A nanobody against a DUF2442 domain-containing protein

The surface this nanobody covers combines a helix bearing exposed aromatic side chains, neighboring strands with aliphatic ones, and loops offering backbone groups and acidic residues. It belongs to a DUF2442 domain-containing protein from unclassified Gammaproteobacteria. No affinity experiments lie behind what follows: structures and outcomes alike are computed predictions.

Target sequence: MIAKVQDLKISASHEGIAEVLLTIKHDNGGLTQVPLDYFAITSLMESCQVESIEGIVGTEWDKVRDAIESSHNR

Starting nanobody: QVQLQESGGGLVQAGGSLRLSCAASGRTSSTVIFGWFRQAPGKEREFVATILWKFDFTYYTDSVKGRFTISRDNAKNTVYLQMNSLKPDDTAVYYCAAKGRERDSSGNLKPYRYWGQGTQVTVSS

Predicted structure:
């Protein structure tokens, strides 16, 4: 089963903490939403070697998972 | 121990421009996210703009999109807020804020930790 980033949206709380909400599309057609904070999205962009956030569309879930885990370990 | 010092505020006519500066000093390696906030008399402090140190990751509150630009100069440890097309409703004390990587027990990033003293922006009609 291969899940990939289908779409993303950027938002921020009234406290000024921005996050990126990813929509992940699974092989069975299901959609999952995953919030990434600043550090997770930075790790993901580095892993994907992209300079803009829109470049992560189409990225496989395992890279997203690894970026989240890496951001919490640092 | 990070100190933030704002400058560049003042009185400006509606439609005019100002550029605010926020100089960071001290142990700045621990601060990677910067924000601008503002507080008008009698109102709660509100978020204006934020910038992550990398990738030009920026976000703006709706009321300033297209008019304000946050940017930074890493060599000078300085964050800027370029304010164009100013309106009387932009009148406020503007605060620079910074934070590091700290998370609460739920894994969420903690609020901004370091704050400047504020700089007054007054937009006259």

Numbering runs sequentially along each chain, without an antibody numbering scheme. Substitutions are always in the nanobody, and each mutant is built from and compared with the working design, the best so far.

Mutant 1. F55 in CDR2 rests on target T42, M45 and E46, G107 in CDR3 grazes target H72, and Y112 in CDR3 lies against target G16 and I17, hydrogen-bonding to the G16 backbone. Do F55W, G107E and Y112F strengthen binding?

Prediction: No, binding gets much weaker, and no reliable pose emerges. Added bulk or the lost tyrosine hydroxyl could be responsible.

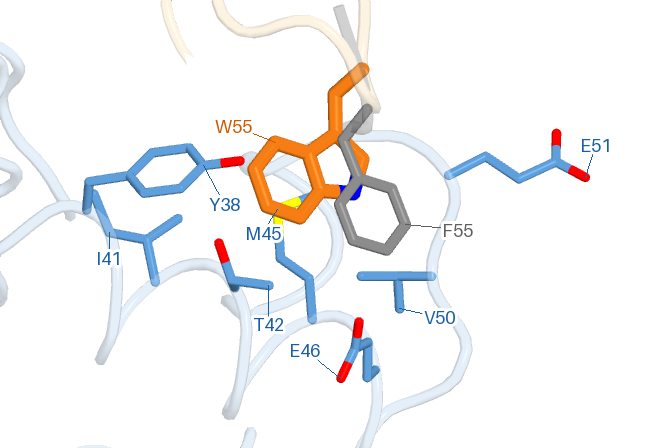
F55W near target T42, M45 and E46, with the old side chain gray, the new one orange and target residues blue. The close-ups each come from a single predicted structure, whose polar contacts are dashed; the discussion ignores those that don't recur across predictions.

Mutant 2. L52 in CDR2 touches target Y38, and R101 in CDR3 touches target F39. Can the L52F, R101F mutant out-bind the working design?

Prediction: No, it falls far short, without a convincing pose. A rigid ring may crowd the space beside target Y38, though neither substitution is tested alone.

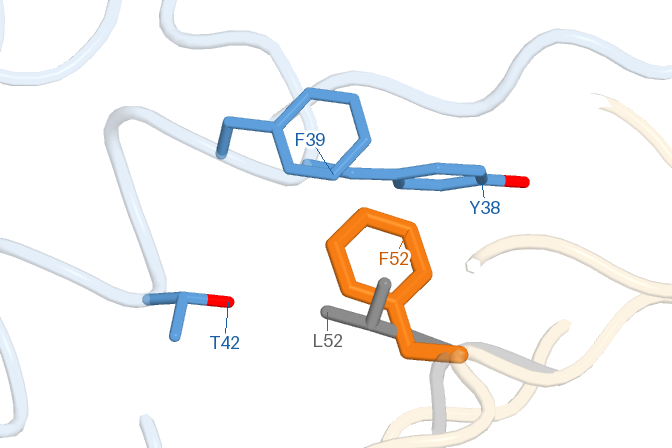
L52F, laid onto the earlier pose, with target Y38, F39 and T42.

Mutant 3. Like F55 on the helix and Y112 on the loop, CDR2's Y59 presents a ring, in its case to target I10, S11 and A12. Do F55L, Y59L and Y112L leave binding unchanged?

Prediction: No, binding goes down and the pose is uncertain. Position 112 again loses its hydrogen-bond donor, one possible cause.

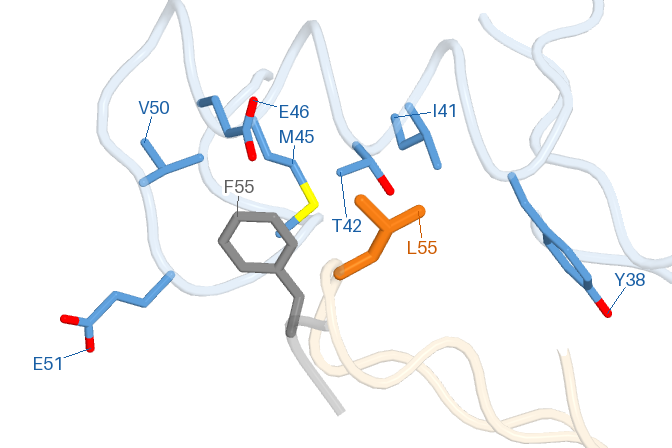
F55L, laid onto the earlier pose, with target T42, M45 and E46.

Mutant 4. F57 in CDR2 nestles among target I10, V20, Y38 and I41. R103 in CDR3 forms a salt bridge with target D37 and touches target H72, which G107 also brushes. Would one anticipate weaker binding with F57Y, R103S and G107V?

Prediction: Yes, much weaker, with no dependable pose. Serine cannot form the salt bridge, and a hydroxyl may suit the greasy pocket poorly.

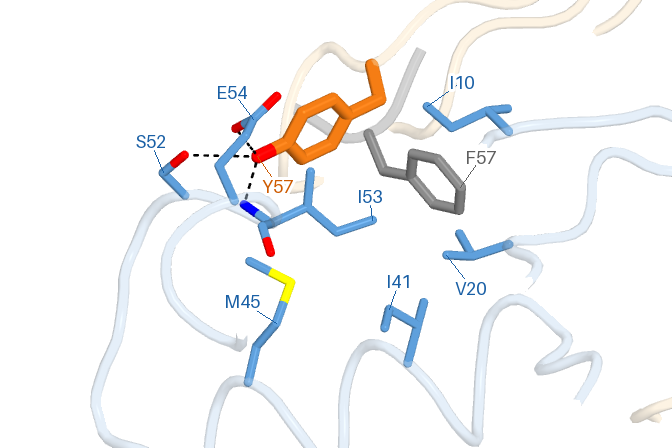
F57Y among target I10, V20, I41 and I53.

Mutant 5. F55 still covers target T42, M45 and E46, Y59 target I10 through A12, and R101 target F39. What do F55V, Y59V and R101Y do to the strength of the complex?

Prediction: They strengthen it, and this becomes the working design. V55 keeps target T42 and M45, while V59 touches target I10 and A18. Y101 meets target Y38, F39 and R74 and hydrogen-bonds to target T42. Binder F57 gains target I53, although binder T50 loses its hydrogen bond to target Y38. Smaller CDR2 side chains and a new CDR3 ring may seat the helix better, but the credit cannot be divided.

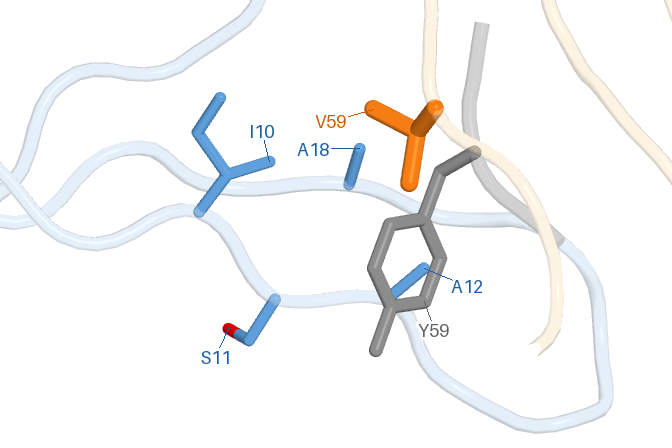
Y59V with target I10, S11, A12 and A18.

Mutant 6. F57 sits among target I10, V20, Y38, I41 and I53, and V59 touches target I10 and A18. Do F57D and V59I strengthen binding?

Prediction: No, binding gets far weaker and the model finds no clear pose. Burying a carboxylate among hydrophobic side chains is probably the greater cost.

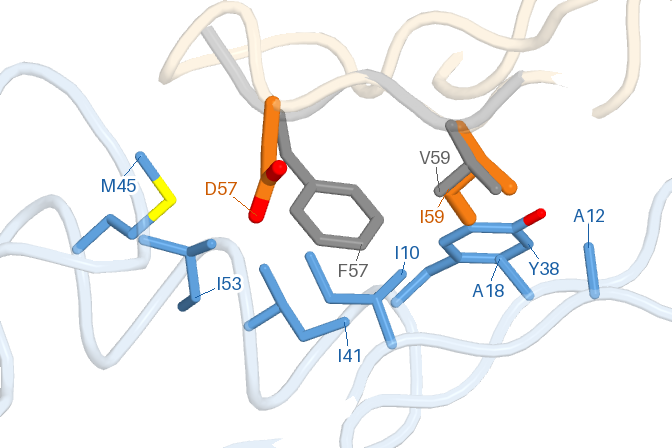
F57D and V59I, laid onto the earlier pose, with target I10, A18, Y38 and I41.

Mutant 7. V55 touches target T42 and M45, D56 in CDR2 skims target M45, E51 and S52, and F57 fills its pocket. Can V55W, D56Y and F57Y together out-bind the working design?

Prediction: No, they fall far short, with no trustworthy pose. Three enlarged neighbors may overcrowd the loop.

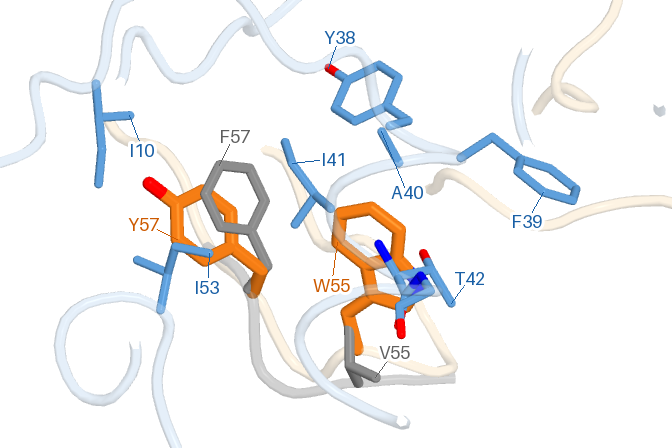
V55W and F57Y, laid onto the earlier pose, with target Y38, I41 and T42.

Mutant 8. D56 is at the interface's edge near target E51, while F57 spans the pocket from target I10 to I53. Do D56E and F57L leave binding unchanged?

Prediction: No, binding drops sharply. E56 makes no lasting contact, and L57 retains only target I41 and I53. Binder Y112 also loses its hydrogen bond. Leucine is hydrophobic but seems too small to fill this pocket.

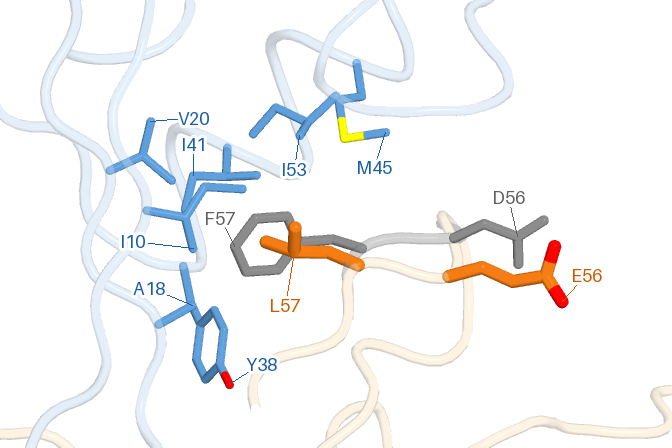
F57L and D56E with target I10, V20, Y38, I41 and I53.

Mutant 9. T28 in CDR1 has no steady target contact, and Y112 touches target G16 and hydrogen-bonds to its backbone. Would one anticipate weaker binding with T28I and Y112W?

Prediction: No, one would anticipate much better binding, and both substitutions carry forward. W112 hydrogen-bonds to the target E15 backbone and touches target I17, while I28 stays clear of the target. The gain comes despite binder R103 losing its salt bridge and V59 its contacts. Tryptophan is the likelier contributor, offering a broad ring that can still donate a hydrogen bond.

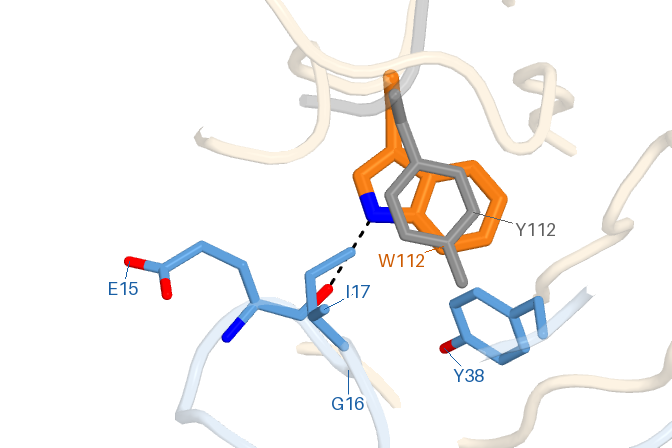
Y112W with target E15, G16 and I17.

Mutant 10. In CDR1, T31 now touches target F39, and V32 has no steady contact. What do T31I and V32L do to the strength of the complex?

Prediction: They weaken it. L32 reaches target Y38 and F39, but I31 loses contact, and binder Y101 gives up target Y38 and its hydrogen bond to target T42. The longer leucine may compete for room around the aromatic pair.

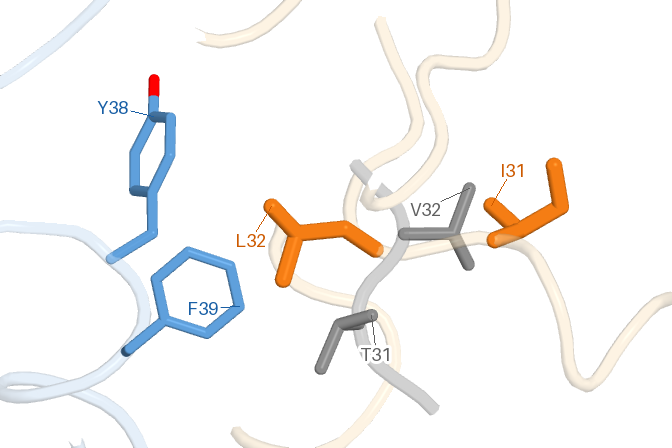
V32L and T31I with target Y38 and F39.

Mutant 11. L52 leans on target Y38, as does F57, which also touches target I10, A18, V20, I41 and I53. Do L52V and F57M strengthen binding?

Prediction: No, binding gets much weaker, and no pose is well supported. A shorter branch and a flexible chain may leave gaps around target Y38.

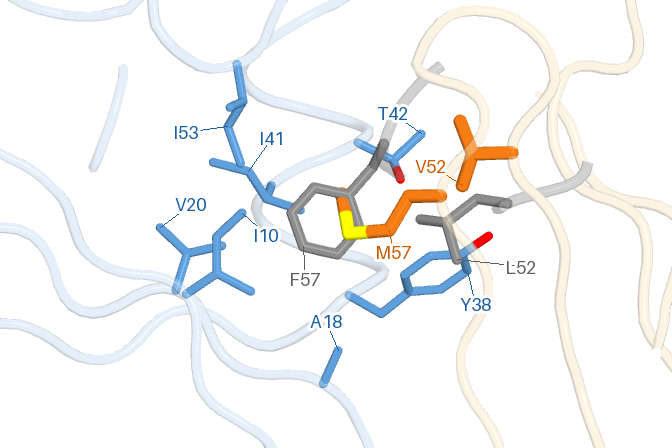
F57M and L52V with target I10, V20, Y38 and I41.

Mutant 12. Neither V32 nor CDR3's R113 steadily touches the target. Can the V32L, R113D mutant out-bind the working design?

Prediction: No, it falls far short. Neither new residue makes steady contact, and binder W112 loses target I17. Contacts explain little here, though reversing a charge might disturb CDR3 or repel the acidic target.

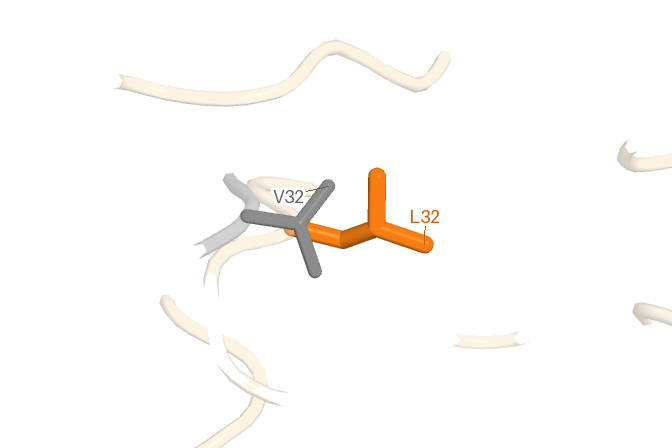
V32L, with no target residue close enough to be drawn.

Mutant 13. I33 in CDR1 and L52 both touch target Y38, while K54 in CDR2 rests on target T42 and forms a salt bridge with target E46. Do I33P, L52D and K54R leave binding unchanged?

Prediction: No, binding goes down steeply and the pose is unresolved. Arginine preserves the charge, so suspicion falls on proline straining the backbone and aspartate facing an aromatic ring.

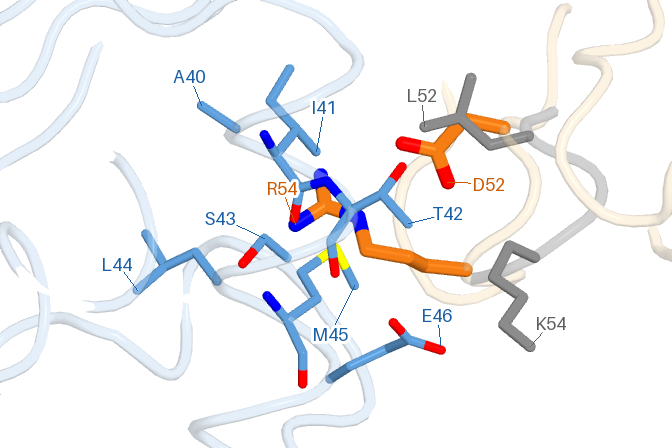
K54R and L52D, laid onto the earlier pose, with target I41, T42 and E46.

Mutant 14. T31 touches target F39, V32 has no steady partner, and I33 touches target Y38. Would one anticipate weaker binding with T31I, V32L and I33V?

Prediction: No, better binding is anticipated, and this becomes the working design. I31 makes no steady contact, L32 covers target Y38 and F39, and V33 keeps target Y38. Binder T50 regains its hydrogen bond to target Y38, and framework F47 forms a backbone-to-backbone hydrogen bond with target H14. Only I33V separates this from mutant 10, so it makes the difference in this background, perhaps by leaving room for L32.

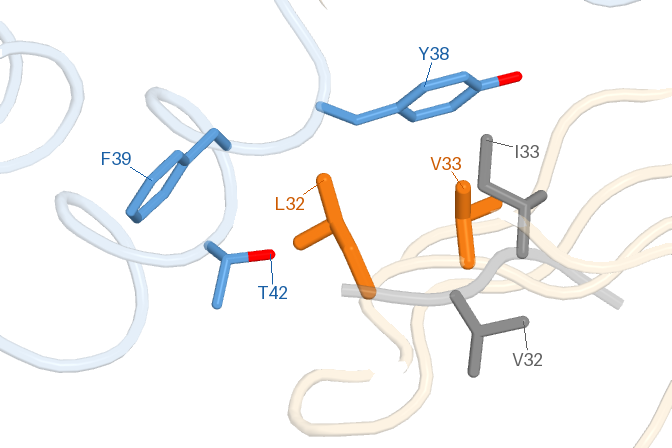
V32L and I33V with target Y38, F39 and T42.

Mutant 15. V33 touches target Y38, F57 occupies the hydrophobic pocket, and Y101 touches target F39 and R74. What do V33A, F57E and Y101F do to the strength of the complex?

Prediction: They weaken it greatly, leaving no credible pose. As with aspartate earlier, a charge in the pocket is the leading suspect.

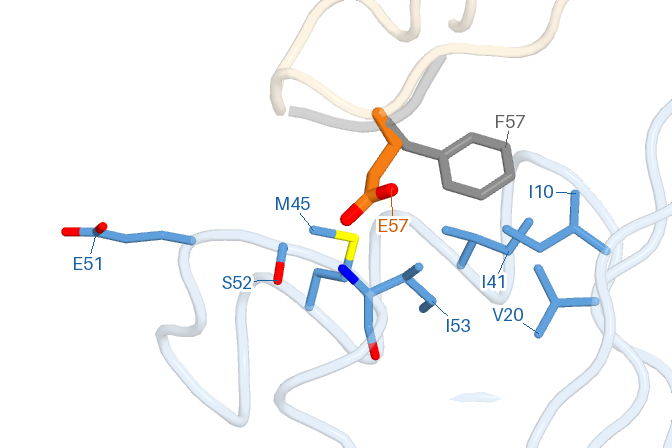
F57E, laid onto the earlier pose, with target I10, V20, I41 and I53.

Mutant 16. L52 touches target Y38 and I41, and G107 grazes target H72. R103 again forms its salt bridge with target D37, also hydrogen-bonding to target S71 and touching target F39 and H72. Do L52M, R103G and G107S strengthen binding?

Prediction: No, binding gets far weaker. M52 keeps leucine's partners, and S107 hydrogen-bonds to target D37 and the backbone of target Y38 and F39. However, G103 merely brushes target R74, and binder L109 loses target D37 through F39. The new hydrogen bonds apparently cannot repay these losses.

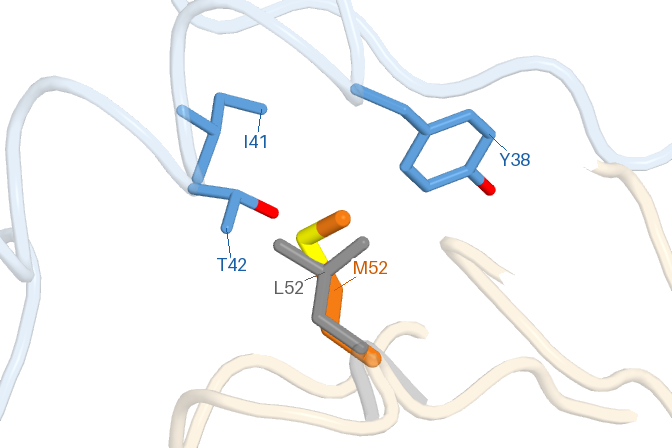
L52M with target Y38, I41 and T42.

Mutant 17. K54 pairs with target E46, D56 skims target M45, E51 and S52, and F57 sits in its pocket. Can K54N, D56K and F57Y together out-bind the working design?

Prediction: No, they fall far short. N54 hardly reaches target E46, K56 remains peripheral, and Y57 keeps phenylalanine's partners. The lost salt bridge or the cost of burying a hydroxyl could explain the drop.

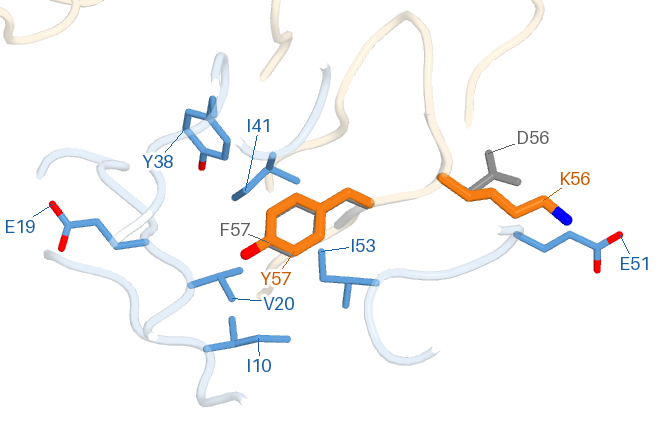
F57Y and D56K with target I10, V20, Y38, I41 and E51.

The best design overall is mutant 14, carrying T28I, T31I, V32L, I33V, F55V, Y59V, R101Y and Y112W. It is predicted to bind far better than the start, with a confidently modelled interface.

Final nanobody: QVQLQESGGGLVQAGGSLRLSCAASGRISSILVFGWFRQAPGKEREFVATILWKVDFTVYTDSVKGRFTISRDNAKNTVYLQMNSLKPDDTAVYYCAAKGYERDSSGNLKPWRYWGQGTQVTVSS

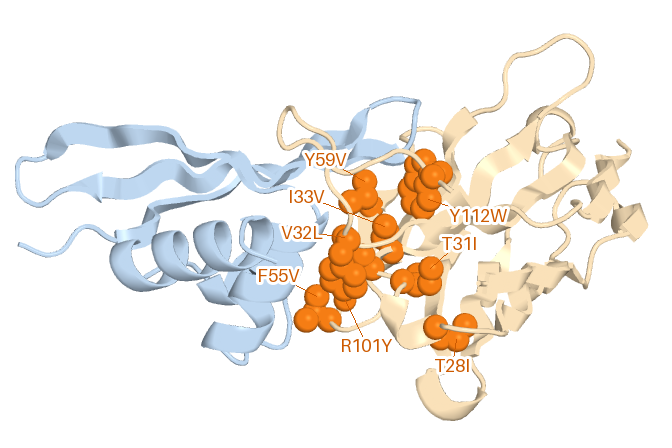
The final complex, with the target pale blue, the binder pale orange and side chains that differ from the start as orange spheres.

The predictions favor a close hydrophobic fit around target Y38 and F39, supplied by binder L32, V33, L52, Y101 and L109, with T50 hydrogen-bonding to target Y38. They favor phenylalanine at binder 57 for the pocket of target I10, V20, Y38, I41 and I53, and a compact valine at 55 against target T42 and M45. At the edges, they favor positive K54 and R103 opposite target E46 and D37. Along the target's H14 to G16 loop, they favor framework F47 and a large hydrogen-bonding ring at 112, preferably tryptophan.

They disfavor acids at binder 52 or 57, extra bulk at 55, and pairing L32 with I33. Every mutant that replaces F57, L52 or R103 is predicted to bind much worse, although each carries other substitutions that may share the blame.